# Tuning a helical minibinder against a bacterial cupin

A phenylalanine near the C-terminus of the target, a bacterial cupin type-2 domain-containing protein, offered the only aromatic side chain in a binding site made largely of loops and rich in glutamates.

Target sequence: MKTPSIRRVVTGHDDQGKAIVKIDEVCTHFKEGRPNGQICNIWTTDTAPADNSSQDDKGQRPGKFTMIENGTVFRILDFHPGVEQRVHRTDSIDYIVVMSGEIDMELESGEEVHLKQGDVMVQRGTVHNWINRGTEPCVMAVILIHANPVQAGGKTLNAFG

Starting binder sequence: HYSDDEDDAEQEEVLARMIRRAMRKLAEIRESGAGGDDRGWAEERRLEDRLRRLEAQLARLRARRRDRRFYSH

Computed backbone of the complex, before any changes:
């Protein structure tokens, strides 16, 4: 599976508190999340407020996760045509920007929204699925921020998938 | 945060509900005669495609759950 060319630039501070560029690279840490879908973490945080004093590369956080409790995940999704369907809900609010290509977002009702390059959306803990019906990859920037479970319809709507 | 079995069980329940809802909507369209025009045909086709996708996903999920339980014993 061909990977997109994604440059990440992460600022930080040197030993004397001076602002510097800590990381400036083309990302090489794409991982397959599902058939025809791969992910690359740009940055993560695991406290609120965030800890900007650590010297660790939080984009290289080990393990399998979609969201981080009391934290954030900033990642690139690269969904190729035929990406495996995954109906799911996450305990997060997700800010999404389509960087290139096109994709369909399908809600549990069957309602769909077609998204193309430059479109933005917010996923507010809704059950959804992504469908790439095109011939080219869709690249999305996604920021997942831990959120309380949704209360609606007289019940708590739990995360799954 | 959730175990694989707990996630899979909830996902199976959600997929089953989505399938039942889509089947009811498809039946309503067929009963109303809406499938006799272009808009009705497109909606019916869309629901048929959605059912096929959901059923395939549910079948994959059930297969994974069966395999996991077999190797967990």
């Amino acid at each position: 599976m061909k990977t997109p060319s994604i440059r990440r630039v992460v600022t930080g501070h040197d030993d004397q508190g001076k602002a510097i560029v800590k990381i400036d690279e083309v990302c090489t840490h794409f991982k397959e999340g599902r058939p025809n879908g791969q992910i690359c973490n740009i940055w993560t945080t695991d406290t609120a407020p965030a800890d900007n004093s650590s010297q660790d590369d939080k984009g290289q956080r080990p393990g399998k996760f979609t969201m981080i409790e009391n934290g954030t995940v900033f990642r690139i999704l690269d969904f190729h045509p035929g990406v495996e369907q995954r109906v799911h809900r996450t305990d997060s609010i997700d800010y999404i920007v389509v960087m290139s290509g096109e994709i369909d977002m399908e809600l549990e009702s069957g309602e769909e929204v077609h998204l193309k390059q430059g479109d933005v959306m917010v996923q507010r803990g809704t059950v959804h699925n992504w469908i790439n019906r095109g011939t080219e990859p869709c690249v999305m920037a996604v920021i997942l921020i831990h959120a309380n479970p949704v209360q609606a319809g007289g019940k708590t709507l739990n995360a799954f998938g | 945060h959730y175990s694989d079995d707990e996630d899979d069980a909830e996902q199976e329940e959600v997929l089953a509900r989505m399938i039942r809802r889509a089947m009811r909507k498809l039946a309503e369209i067929r009963e109303s005669g809406a499938g006799g025009d272009d808009r009705g045909w497109a909606e019916e086709r869309r629901l048929e495609d959605r059912l096929r996708r959901l059923e395939a996903q549910l079948a994959r999920l059930r297969a994974r759950r069966r395999d996991r339980r077999f190797y967990s014993h």

Nothing here was measured: every structure and every effect on binding was predicted.

The binder had 73 residues, so any higher residue number below belongs to the target. Its helix 1 lay against the target's F160 and V87, while helix 2 presented arginines to E84 and E106. Each mutant was made from the best design so far, called the parent, and compared with it.

## 1. E10T

Versus the parent, the E10T mutant was predicted to be a far stronger binder. This helix 1 position rested against the target's F160 before and after, while the binder's Y2 lost contact with A159. A small, uncharged side chain may suit the aromatic ring better than a carboxylate. E10T was carried forward.

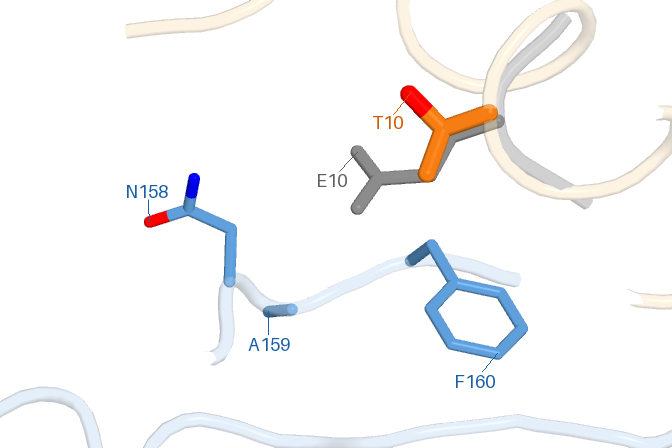
E10T beside target N158, A159 and F160, with the old side chain gray, the new one orange and target residues blue. In every panel, a dashed line is a polar contact in that particular model; the discussion ignores those that don't recur across predictions.

## 2. K25R and L54H

The predicted change in binding for K25R with L54H was a decrease. On helix 2, H54 replaced leucine's glancing contact with V87 by a hydrogen bond to E106; on helix 1, R25 lost a marginal contact with S109. The binder's R50 and Q57 lost hydrogen bonds to the target backbone, perhaps outweighing the gain. The parent stayed.

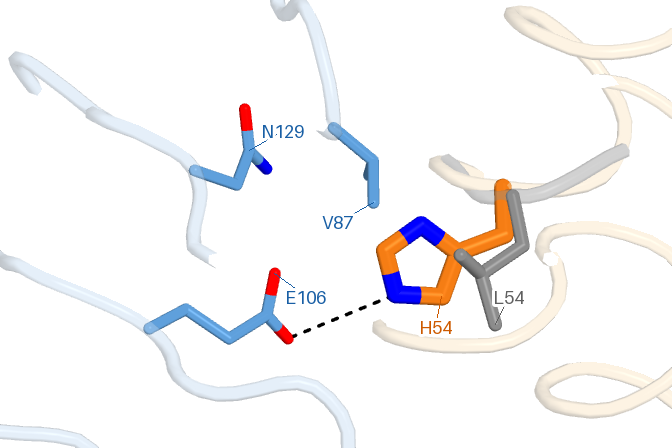
L54H with target V87, E106 and N129.

## 3. D7S, R21L and R50M

Modelled binding with D7S, R21L and R50M worsened. M50 still lay against the target's G110 but lacked arginine's salt bridge to E106 and hydrogen bond to the E108 backbone. S7 lost contact with F160, and position 21 had no stable partner either way. The polar losses may explain the decline, though no mutation was isolated. None was kept.

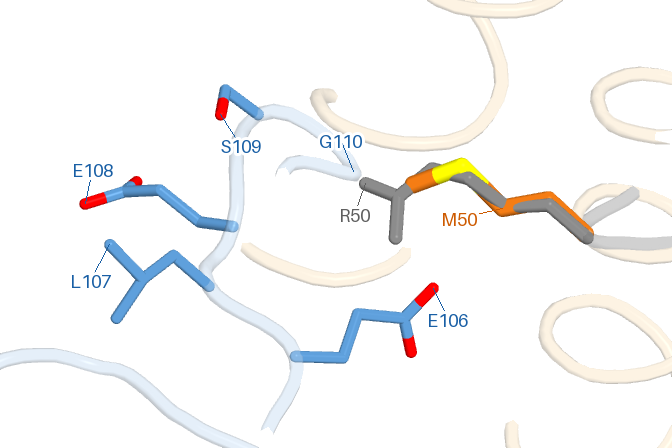
R50M beside the target stretch from E106 to G110.

## 4. D7S, D37T and L54H

The D7S, D37T and L54H mutant was predicted to bind about as well as the parent, which was retained. S7, early in helix 1, kept the hydrogen bond to the target's G161 backbone but left F160. Loop position 37 stayed out of the interface. H54 bonded to E106 while R50 lost its links to E106 and E108, possibly an even exchange.

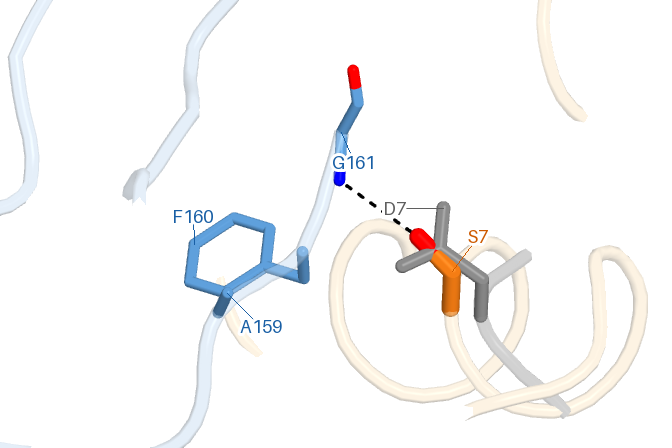
D7S with target A159, F160 and G161.

## 5. Q11L, L15Q and D49N

For Q11L, L15Q and D49N, the computed change was a large decrease in binding. In the parent, Q11 bonded to the target's V87 backbone and touched F160, L15 rested on V87, and D49 grazed R133. The mutant could not be placed reliably on the target and was dropped. Swapping the polar and hydrophobic residues facing V87 may have spoiled the fit.

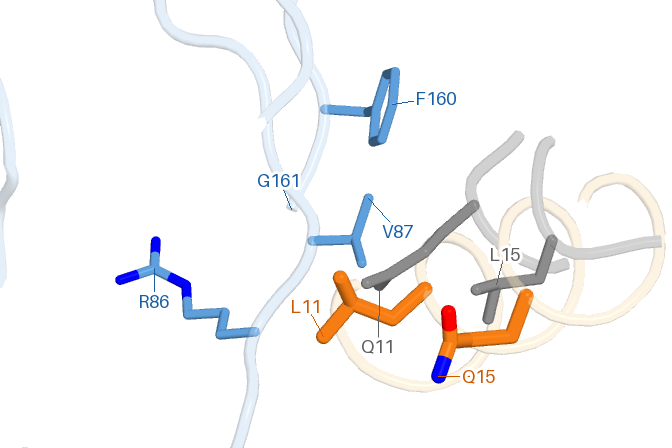
Q11L and L15Q with target R86, V87, F160 and G161.

## 6. D7S, L54H and Q57S

Predicted binding with D7S, L54H and Q57S improved. S7 and H54 behaved as in mutant 4. On helix 2, S57 only brushed the target's Q85 and gave up glutamine's hydrogen bond to the V87 backbone; Q11 and R50 also lost polar contacts. Comparison with mutant 4 pointed to Q57S in this setting, although the contacts did not explain the gain. All three mutations entered the parent.

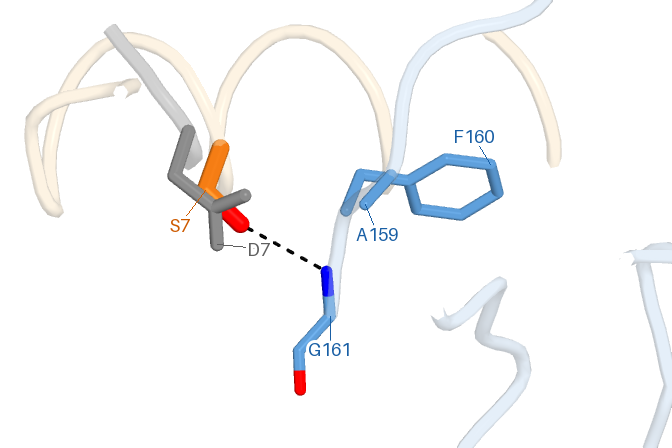
D7S near target A159, F160 and G161.

## 7. M23Q

The M23Q mutant was expected to be about as good a binder as its parent. Neither side chain at this helix 1 position made lasting contact with the target, which probably explained the tolerance for added polarity. M23 stayed.

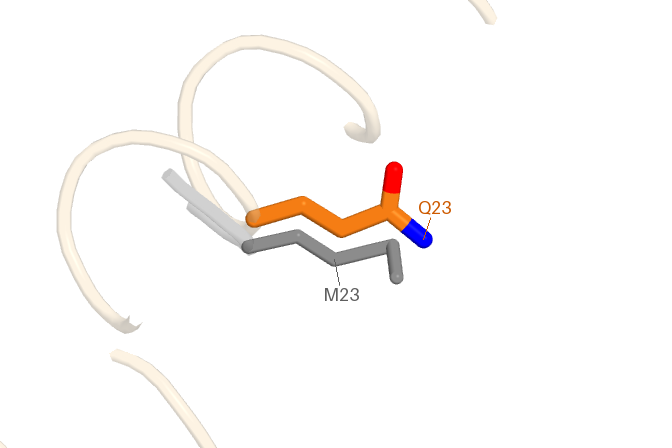
M23Q, with no target residue close enough to draw.

## 8. R53H

The predicted effect of R53H was a large drop in binding. From helix 2, R53 had formed salt bridges with the target's E106 and E112 and a hydrogen bond with Q85, despite the nearby positive charge of R133. Histidine, shorter and mostly neutral, merely leaned on Q85. Losing this network probably caused the drop, and R53 was retained.

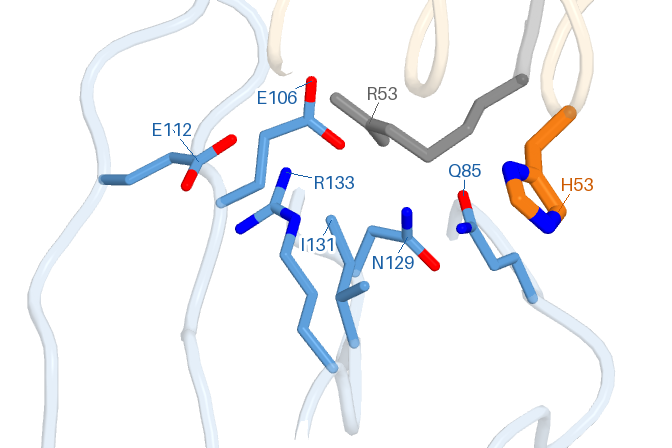
R53H among target Q85, E106, E112 and R133.

## 9. R21K, D49E and R53K

Computed binding with R21K, D49E and R53K worsened greatly, although every charge was conserved. K21 remained peripheral, and E49 preserved the salt bridge to the target's R133. K53, like histidine before it, touched Q85 without arginine's polar bonds. This suggested a need for the broad, multiply hydrogen-bonding guanidinium group, though R53K was not tested alone. The parent stayed.

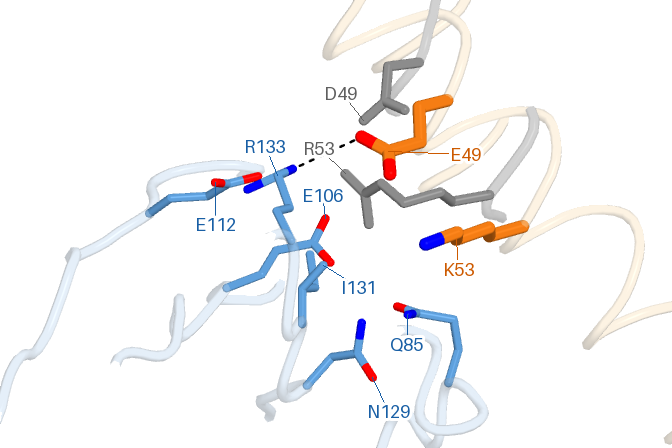
R53K and D49E among target Q85, E106, E112 and R133.

## 10. Q11I, R21T and R50Y

Against the parent, the Q11I, R21T and R50Y mutant was predicted to be a far weaker binder. Y50 spread beyond G110 onto E106, E108 and S109 and bonded to the E108 backbone. However, position 11 shifted from F160 to G161, T21 left S109, and the binder's Y2 and S7 lost hydrogen bonds to N158 and G161. A looser hold on the target's tail may have outweighed tyrosine's added contacts. The mutant was discarded.

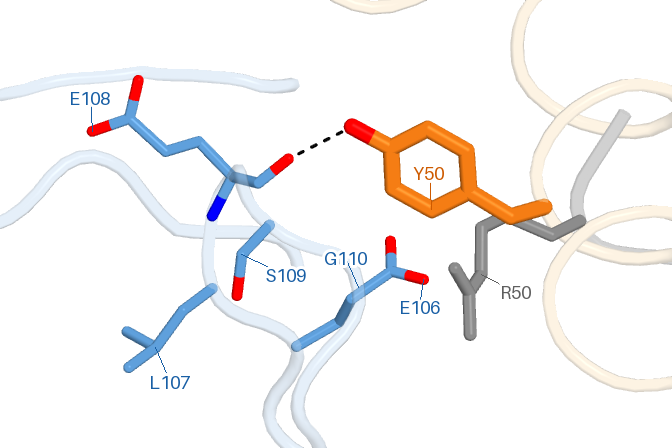
R50Y beside target residues E106 through G110.

## 11. V14T, R50K and H54D

The modelled change for V14T, R50K and H54D was a large loss of binding. T14 touched V87 as well as F160, K50 traded contact with G110 for a salt bridge to E106, and D54 bonded to Q85 instead of E106. Elsewhere, the binder's L15 left V87, D49 lost its salt bridge, and R53 its hydrogen bond to Q85. A carboxylate near the target's glutamates may have been disruptive, but the three effects could not be separated. None was kept.

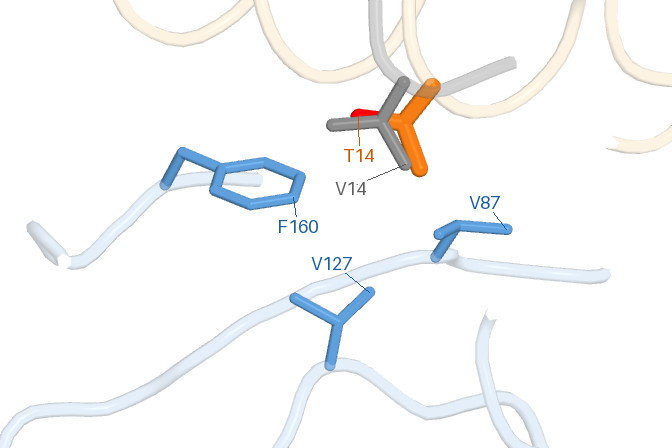
V14T with target V87, V127 and F160.

## 12. R21L and A63K

Predicted binding with R21L and A63K held roughly steady. L21 settled against the target's S109, which arginine had only skimmed, while position 63 on helix 2 stayed clear of the interface. Q11 regained its bond to the V87 backbone without evident benefit. The parent was unchanged.

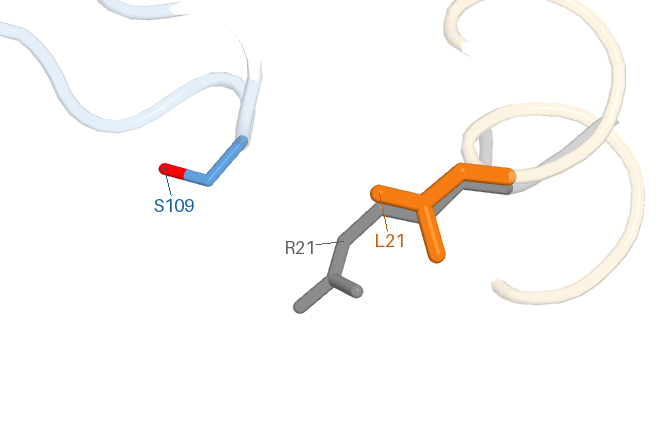
R21L beside target S109.

## 13. L15I and L61V

The L15I and L61V mutant was predicted to bind more strongly than the parent. I15 kept the hydrophobic contact with the target's V87, and position 61 on helix 2 had no stable target partner before or after. Q11 gained a hydrogen bond to the V87 backbone and contact with G161. The β-branched side chains may have adjusted how the helices sat, but neither could be credited alone. Both were carried forward.

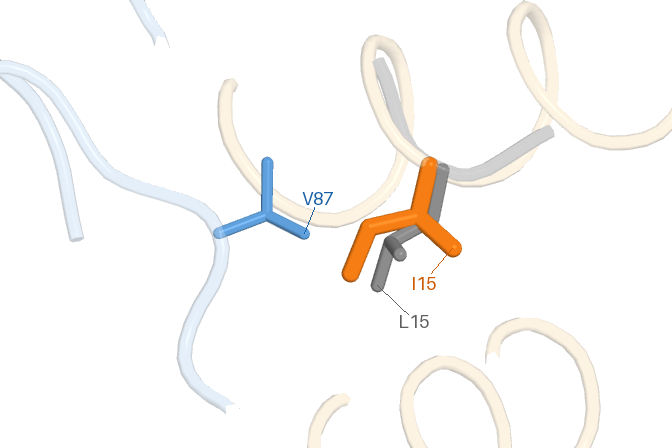
L15I beside target V87.

## 14. R45A

The computed change in binding for R45A was essentially none. Neither arginine nor alanine at this helix 2 position engaged the target, so this charge appeared dispensable for the interface. The mutation was not adopted.

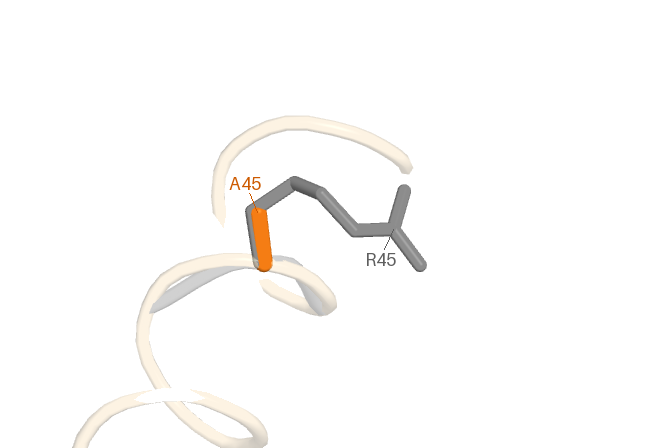
R45A, with no target residue near enough to show.

## 15. R21L and K25R

Modelled binding with R21L and K25R held about level. Leucine lay against the target's S109 as arginine had, and R25 lost lysine's faint contact there. This edge of the interface seemed undemanding, and the parent stayed.

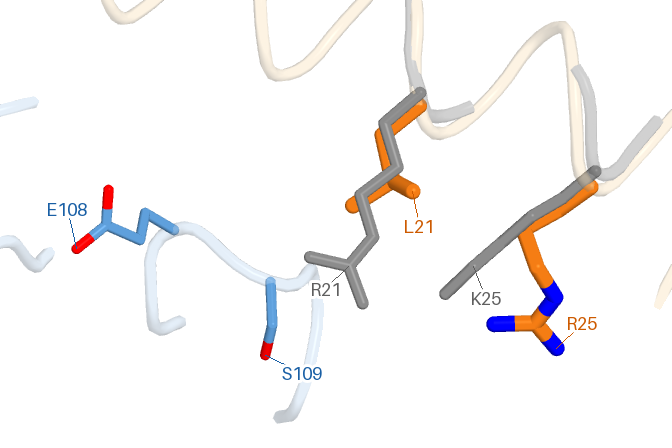
R21L and K25R with target E108 and S109.

## 16. Q11Y

Compared with the parent, Q11Y was predicted to give a much weaker binder. Tyrosine touched the target's V87 and F160 but lost glutamine's hydrogen bond to the V87 backbone and its contact with G161. The binder's H54 and R60 also lost hydrogen bonds, suggesting that the bulky ring disturbed the seating of helix 2. Q11 was retained.

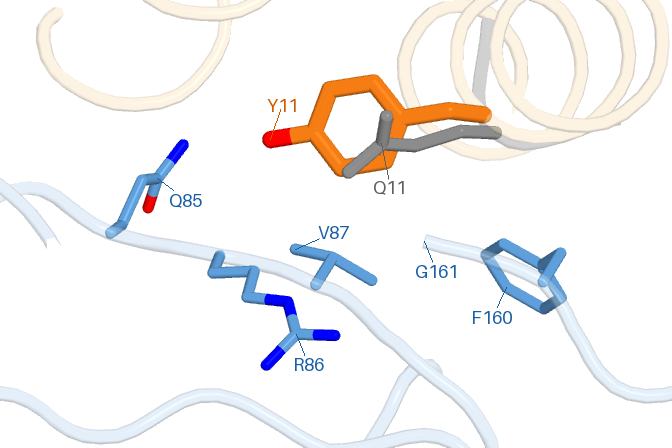
Q11Y among target Q85, V87, F160 and G161.

## 17. Q11I

The predicted effect of Q11I was a large decrease in binding. Isoleucine preserved contact with F160 and G161 but could not hydrogen-bond to the V87 backbone. R60 again lost its bond to Q85, and new polar contacts from R50, R53 and S57 did not compensate. Glutamine's shape and amide probably both mattered, since mutant 6 had fared well without that V87 bond. The parent stayed.

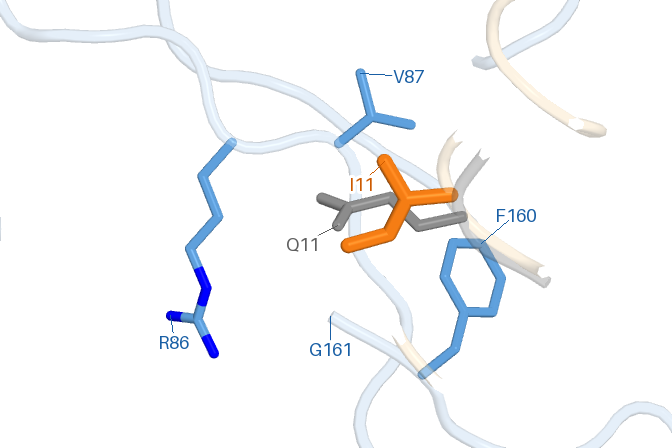
Q11I among target R86, V87, F160 and G161.

## 18. R21L

Computed binding with R21L alone stayed about the same. Leucine maintained contact with the target's S109, and the binder's R17 gained a salt bridge to E108. As in mutants 12 and 15, position 21 seemed not to need a charge. The mutation was not kept.

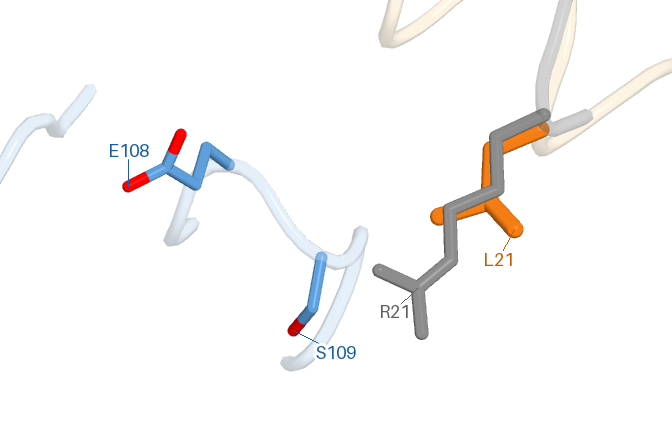
R21L with target E108 and S109.

## What the target wants from a binder

The best design was mutant 13, carrying D7S, E10T, L15I, L54H, Q57S and L61V. It was predicted to bind far better than the starting design, with a confidently modelled interface.

Final binder sequence: HYSDDESDATQEEVIARMIRRAMRKLAEIRESGAGGDDRGWAEERRLEDRLRRHEASLARVRARRRDRRFYSH

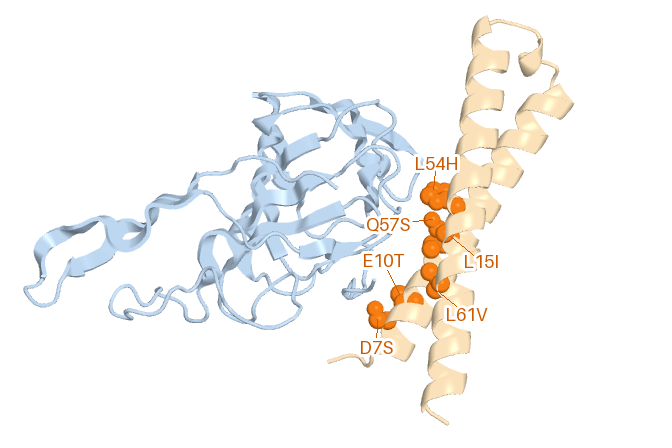
The final complex, with the target pale blue, the binder pale orange and side chains that differ from the start as orange spheres.

On helix 1, the predictions favored compact, uncharged side chains around the target's F160, namely T10 and V14, and hydrophobic ones against V87, namely I15 and M18. E10T gave the clearest gain from a single mutation. Between those patches, position 11 did best as glutamine, which could reach both the V87 backbone and the target's tail.

On helix 2, they favored arginine at 53, linking the target's Q85, E106 and E112, flanked by salt bridges from D49 to R133 and from R60 to E84. Histidine at 54 and serine at 57 were favored as part of a combination with S7. Binder positions 21, 23, 45 and 63 tolerated change.

The predictions argued against hydrophobic or aromatic replacements for Q11 and against histidine at 53. Less certainly, because other mutations accompanied them, they also disfavored lysine at 53, a polar residue at 15, an acid at 54 and replacements for R50. Neither conserving charge nor adding contacts was enough to preserve predicted binding.